# Pairing a minibinder with the edge of a transposase sheet

An exposed β-strand poses a chemical problem: its backbone needs hydrogen-bond partners, while the side chains around it mix oily surfaces with charges. Here that strand belongs to an ISAs1 family transposase from Cyanophyceae, possibly a single domain of it. The starting 88-residue minibinder lays its third strand along target residues 32 to 38 and rests its first helix on the neighboring sheet.

Every effect described comes from a computed assessment of a predicted structure, so neither structures nor outcomes are measured.

Target: MVKSGNDYLAALKGNQPNLFKDVQKNFKPEFTFKQINKGHGRIEKRHVSICQNLDSIRPWPGLTTLIQVKSERQVFTHNVIEVTTETRYYISSLS

Starting binder: DDDDDARVVIEIEDGRVIARLFFDEDGDDYEYIAEFPPDPSNAPRRFVEIFRLARLTLPDEPPRWPALLAKLLRRLREFLREYARRRQ

A model of the two together, with the target as the first chain:
């Protein structure tokens, strides 16, 4: 969790299952940012999407912003390509 | 000069602004792509704040990122000013 003054940025996990389900179901990206990095035997891709439309999200203290991060990493080892992927959600009071 | 080997391309595609930044650093190729909704009037300031949020969720930045971000924002502001002028 990152805090700045009265603001927060926190990872959303299964410890808030109803909010997590709302976000997973209703996230609609409004702004996106992609980072692609290639070199040193690897390819890393990160896709960050931001949503500030909370119409279908249950009320939550200070919540203004939803963030989705999709990550993919490809690493070349032992004559194989190892691919890992991950999706994470964050909630934030920052706008 | 670091700015000489970084390239910014900004365009409108399907009503959205797409900004791409390409550069090389320490043997790595980087491509950053930002996509905005079709409302350009607040896009530069909103981009800065939204990008701060995205940065907090990403691993370490390339060493030249502050200068590259400044270049991207300058080009984005110029592009959007011209776009707004033509809309009259």
């Amino acid at each position: 969790m990152v805090k700045s003054g009265n603001d927060y940025l926190a990872a959303l996990k299964g410890n808030q299952p109803n909010l997590f389900k709302d976000v997973q179901k209703n996230f609609k990206p409004e702004f996106t940012f992609k980072q692609i990095n290639k070199g040193h035997g690897r390819i890393e891709k990160r896709h960050v999407s931001i949503c500030q439309n909370l119409d279908s999200i249950r009320p939550w203290p200070g919540l203004t912003t939803l963030i989705q991060v999709k990550s993919e990493r490809q690493v070349f080892t032992h004559n194989v390509i190892e691919v890992t992927t991950e999706t994470r959600y964050y909630i934030s009071s920052l706008s | 000069d670091d700015d000489d080997d970084a390239r910014v391309v900004i365009e409108i595609e399907d009503g959205r602004v797409i900004a791409r930044l390409f550069f090389d650093e320490d043997g790595d190729d980087y491509e950053y792509i930002a996509e905005f909704p079709p409302d350009p009037s607040n896009a530069p300031r909103r981009f800065v704040e939204i990008f701060r949020l995205a940065r907090l969720t990403l691993p370490d930045e390339p060493p030249r990122w502050p200068a590259l971000l400044a270049k991207l924002l300058r080009r984005l502001r110029e592009f959007l000013r011209e776009y707004a002028r033509r809309r009259q």

Edits are always to the binder. Each design is compared with the parent, the best design so far.

## The paired strand

Q: Binder D26 makes a backbone hydrogen bond to target H40, and E31 pairs with and rests against target I36. What do D26E and E31W do?

A: Predicted affinity falls. No reliable pose emerges, so the contacts cannot say which edit matters.

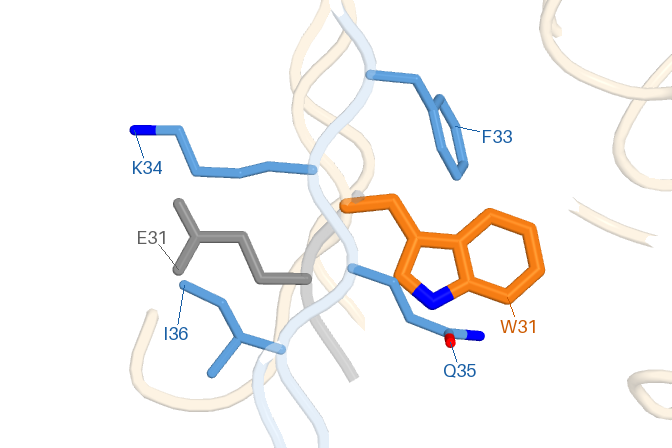
E31W, overlaid on the parent's pose near target F33, K34, Q35 and I36, with the old side chain gray, the new one orange and target residues blue. These views use one predicted model apiece and draw its polar contacts as dashes; only those that persist from model to model count as bonds in the text.

Q: What about D26I with I33D, replacing an isoleucine that pairs with and leans on target K34?

A: Predicted binding is far weaker, and the placement is again uncertain. Aspartate favors strands much less than isoleucine does, which may contribute.

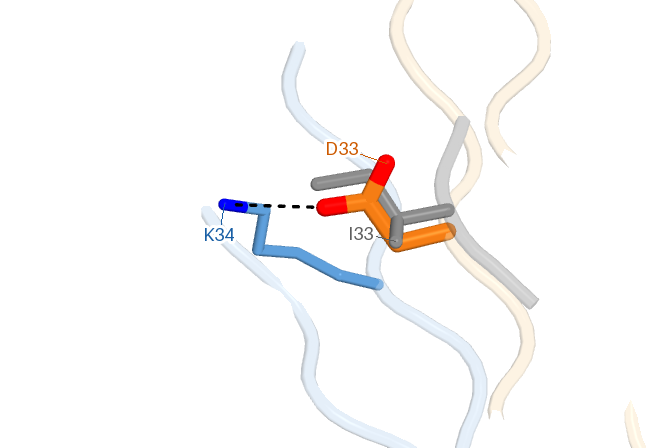
I33D beside target K34.

## The first helix and its loop

Q: Binder A6 has no lasting target contact, while loop residue L58 lies against target R46. How do A6V and L58D fare?

A: The pair outperforms the parent in silico and is carried forward. V6 stays out of contact, and D58 still meets target R46. An acid plausibly suits that positive neighbor, though neither edit is tested alone.

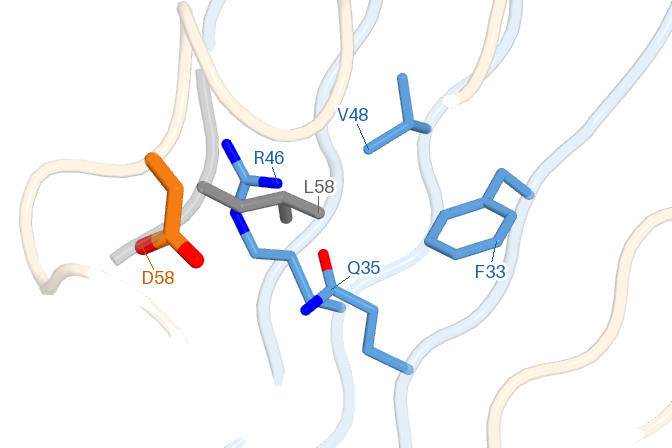
L58D with target F33, Q35, R46 and V48.

Q: Binder E35 pairs with target T32, and binder I50 touches target F31, T32, F33 and I50. What follows from E35T and I50L?

A: Predicted affinity rises, making this the parent. T35 keeps the backbone pairing and adds a hydrogen bond to target T32, while L50 touches just target F31 and I50. Threonine suits strands and leucine suits helices, so either could help.

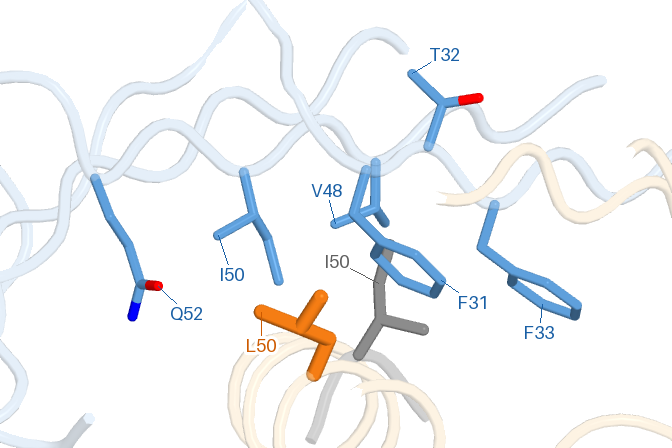
I50L among target F31, T32, F33, V48, I50 and Q52.

## Across strand and helix

Q: Binder R16 hydrogen-bonds to the backbone of target E30. D28 bonds to target N37 and H40, touches K38 and forms a salt bridge with R42. What if they become R16K and D28G?

A: The change is computed to be strongly unfavorable. K16 holds no stable contact, and G28 only grazes target K38, G39 and H40. Losing polar links at both ends of the strand is a likely cause.

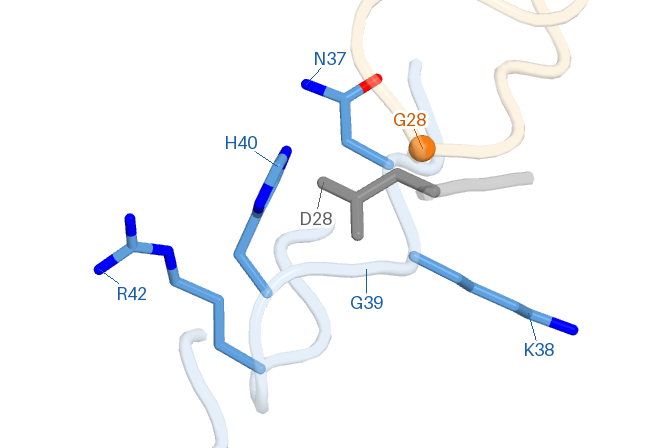
D28G with target N37, K38, G39, H40 and R42.

Q: With binder E31 paired to target I36 and L53 resting on target L94, what do E31R and L53S bring?

A: Predicted affinity falls sharply, and no dependable pose is found. Serine gives up hydrophobic bulk, and arginine adds positive charge near target lysines; either might be responsible.

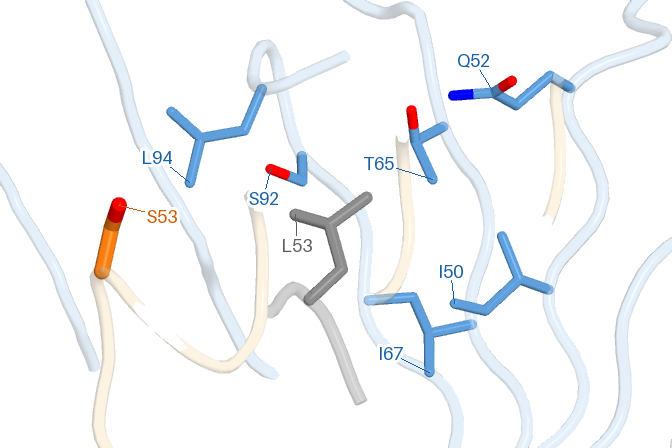
L53S, overlaid on the parent's pose near target I50, Q52, T65, I67, S92 and L94.

Q: Binder I33 leans on target K34, and binder R46 hydrogen-bonds to target Q52. How do I33Q and R46S compare?

A: They underperform badly in silico. Q33 retains the backbone pairing but loses the packing, and S46 touches target F31 instead of bonding to Q52. Both losses may count.

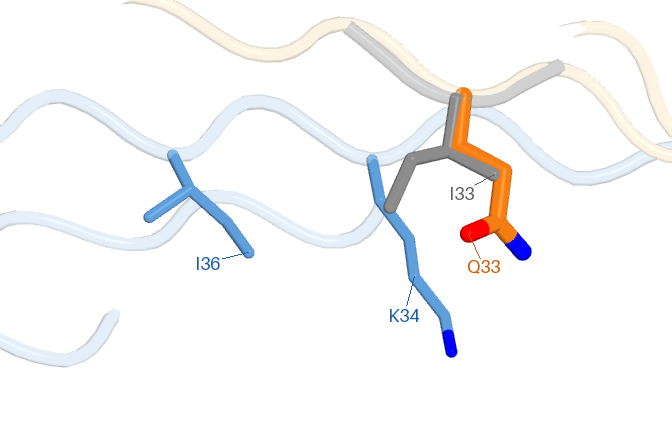
I33Q beside target K34 and I36.

Q: Binder Y32 sits against target F33 and Q35, while E49 makes no consistent contact. What happens with Y32W and E49L?

A: Predicted binding is much weaker, with no trustworthy pose. The larger ring might crowd the interface, but the exposed leucine could equally be at fault.

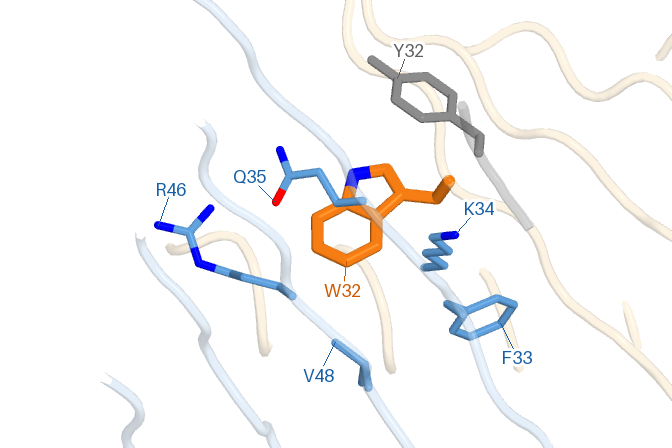
Y32W with target F33, K34, Q35, R46 and V48.

Q: Binder D29 pairs through its backbone with target K38. What does D29E do alone?

A: It is computed to be favorable and joins the parent. The pairing persists, and binder E31, A34 and L53 gain contact with target I36, F31 and I50 respectively, although L50 loses target I50. Glutamate's greater strand propensity may steady the pairing.

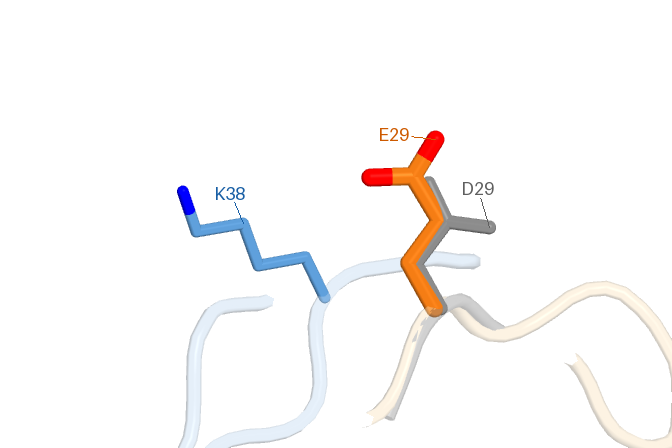
D29E beside target K38.

Q: Binder R46 bonds to target Q52, and A84, in the second helix, has no regular target contact. What comes of R46V and A84E?

A: Predicted affinity falls steeply. E84 remains out of contact, while V46, like serine earlier, touches target F31 without bonding to Q52. Arginine's long polar reach seems useful, though neither replacement is isolated.

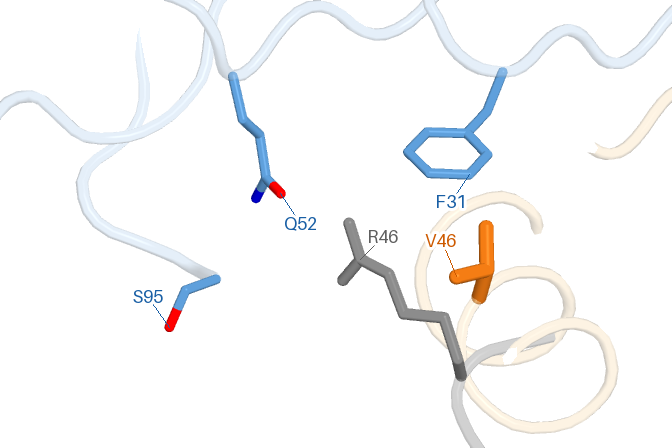
R46V with target F31, Q52 and S95.

## The charged flanks and hydrophobic patch

Q: Binder E31 lies against target I36, and D58 now forms a salt bridge with target R46. What is the effect of E31H and D58W?

A: The design underperforms in silico. H31 keeps only its backbone pairing, and W58 spreads over target F33, Q35, R46 and V48. The wider coverage apparently fails to repay the lost charge pair, the lost I36 packing, or both.

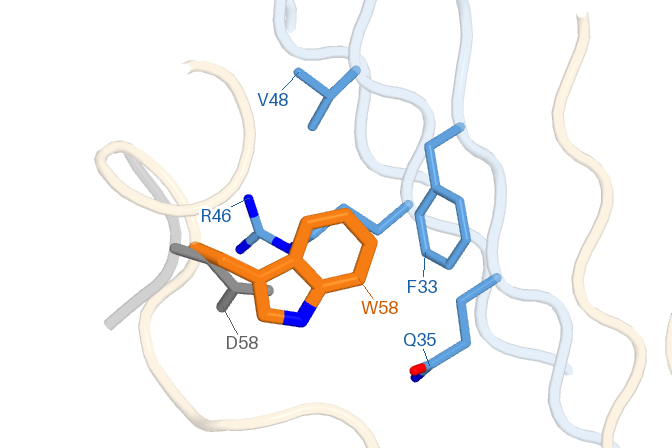
D58W with target F33, Q35, R46 and V48.

Q: How does D28T fare, given the aspartate's links to target N37, K38, H40 and R42?

A: Predicted binding is weaker. Threonine still bonds to H40 and touches N37 and K38, but loses the N37 hydrogen bond and the R42 salt bridge. As with glycine, the missing carboxylate is the probable reason.

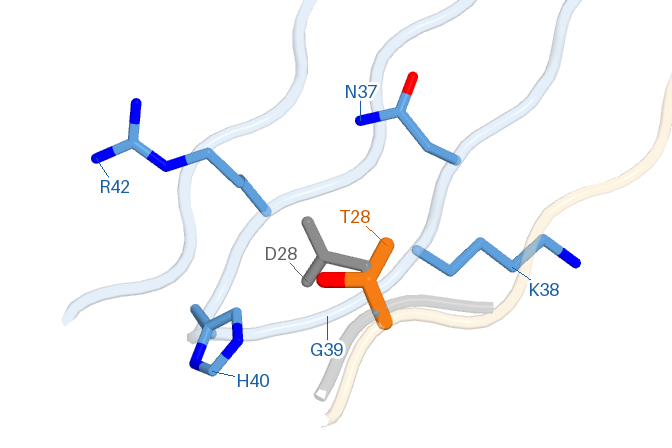
D28T with target N37, K38, G39, H40 and R42.

Q: Binder I33 rests on target K34, while T57 nestles against target L9, I67 and Y90 and hydrogen-bonds to target R46. What do I33E and T57S do?

A: Together they are computed to be very unfavorable. E33 gains a salt bridge with K34, but S57 retains only Y90, and binder D28 loses its bonds to target N37 and R42. Either edit could be the cause.

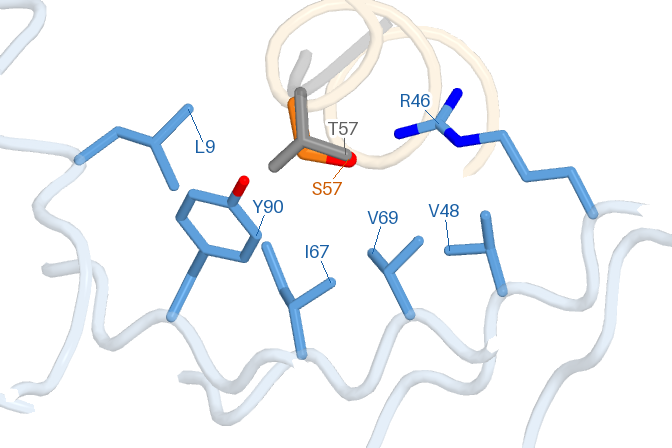
T57S among target L9, R46, V48, I67, V69 and Y90.

Q: And if T57S accompanies F36L, which replaces a ring lying on target F31?

A: Predicted affinity falls a long way. L36 still reaches F31, while S57 again touches only target Y90. Both edits trim nonpolar surface, probably loosening the fit.

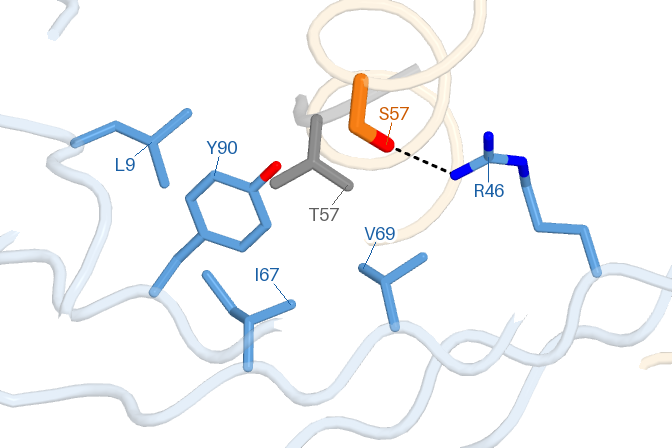
T57S with target L9, R46, I67, V69 and Y90.

Q: What does I33E do by itself, opposite target K34?

A: Predicted binding is far weaker, so this edit suffices without T57S. Glutamate keeps the pairing and packing and adds a salt bridge, so the local contacts do not explain the result. Considering the aspartate and glutamine designs too, isoleucine's branched, nonpolar side chain may hold the strand in shape.

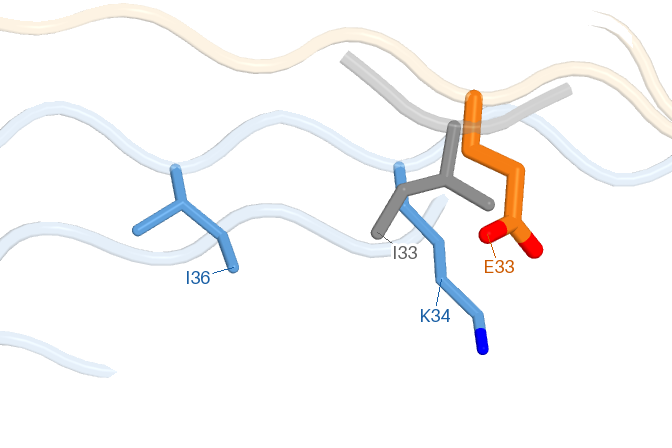
I33E beside target K34 and I36.

Q: Binder A34 touches target F31, and T57 sits among target L9, I67 and Y90. How do A34F and T57S perform?

A: They underperform the parent in silico. F34 meets target F33 instead, and S57 merely brushes its surroundings. All three serine designs suggest that threonine's methyl group helps fill this site, though each carries another edit.

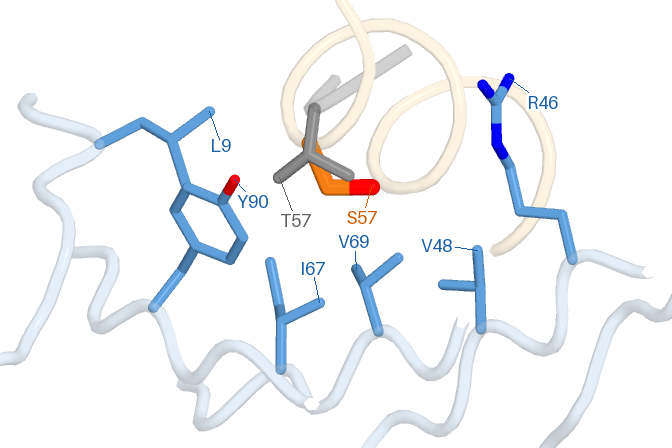
T57S near target L9, R46, V48, I67, V69 and Y90.

Q: Binder E49, on the first helix, has no persistent target contact. What does E49I do?

A: It is computed to be highly unfavorable. I49 makes no lasting contact either, yet the pose shifts, and binder R16 and D28 lose their hydrogen bonds to target E30 and N37. Direct contacts offer no explanation; since leucine also appears in a much poorer design, this position may prefer a polar residue.

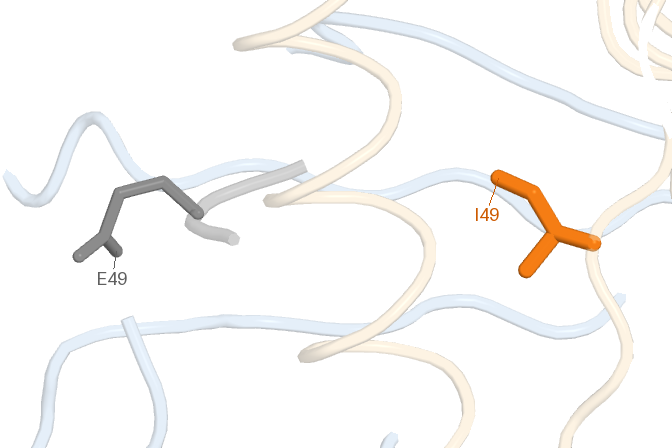
E49I with the two designs superimposed, and no target residue close enough to draw.

## What this target wants

The best design carries A6V, D29E, E35T, I50L and L58D. Its predicted binding is far stronger than the starting binder's, and its interface is modelled with confidence.

Final binder: DDDDDVRVVIEIEDGRVIARLFFDEDGDEYEYIATFPPDPSNAPRRFVELFRLARLTDPDEPPRWPALLAKLLRRLREFLREYARRRQ

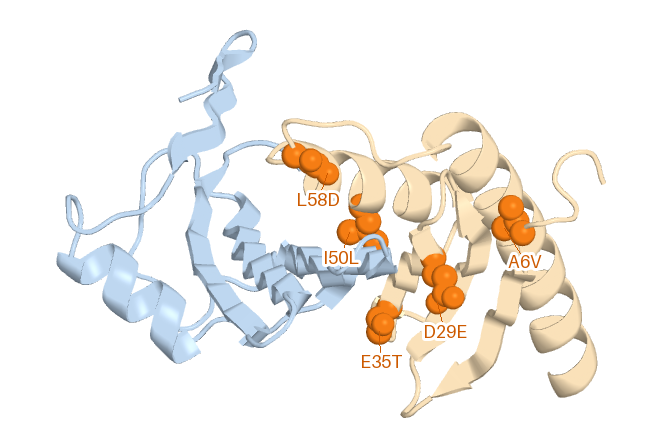
The final complex, with the target pale blue, the binder pale orange and side chains that differ from the start as orange spheres.

The predictions favor a strand that pairs with target K38, I36, K34 and T32 through binder E29, E31, I33 and T35. Single edits support glutamate over aspartate at 29, isoleucine over glutamate at 33, and an acid at 28 facing target R42.

With less certainty, they favor aspartate at 58 beside target R46, and arginines at 16 and 46 reaching target E30 and Q52. Binder Y32, F36, L50, F51, L53 and T57 supply nonpolar surface against target F31, F33, I50, L94 and the site around I67.

The predictions discourage removing the charge at 28, placing polar residues at 33 or hydrophobic ones at 49, and probably shrinking T57. An added salt bridge or a larger ring does not in itself bring stronger predicted binding.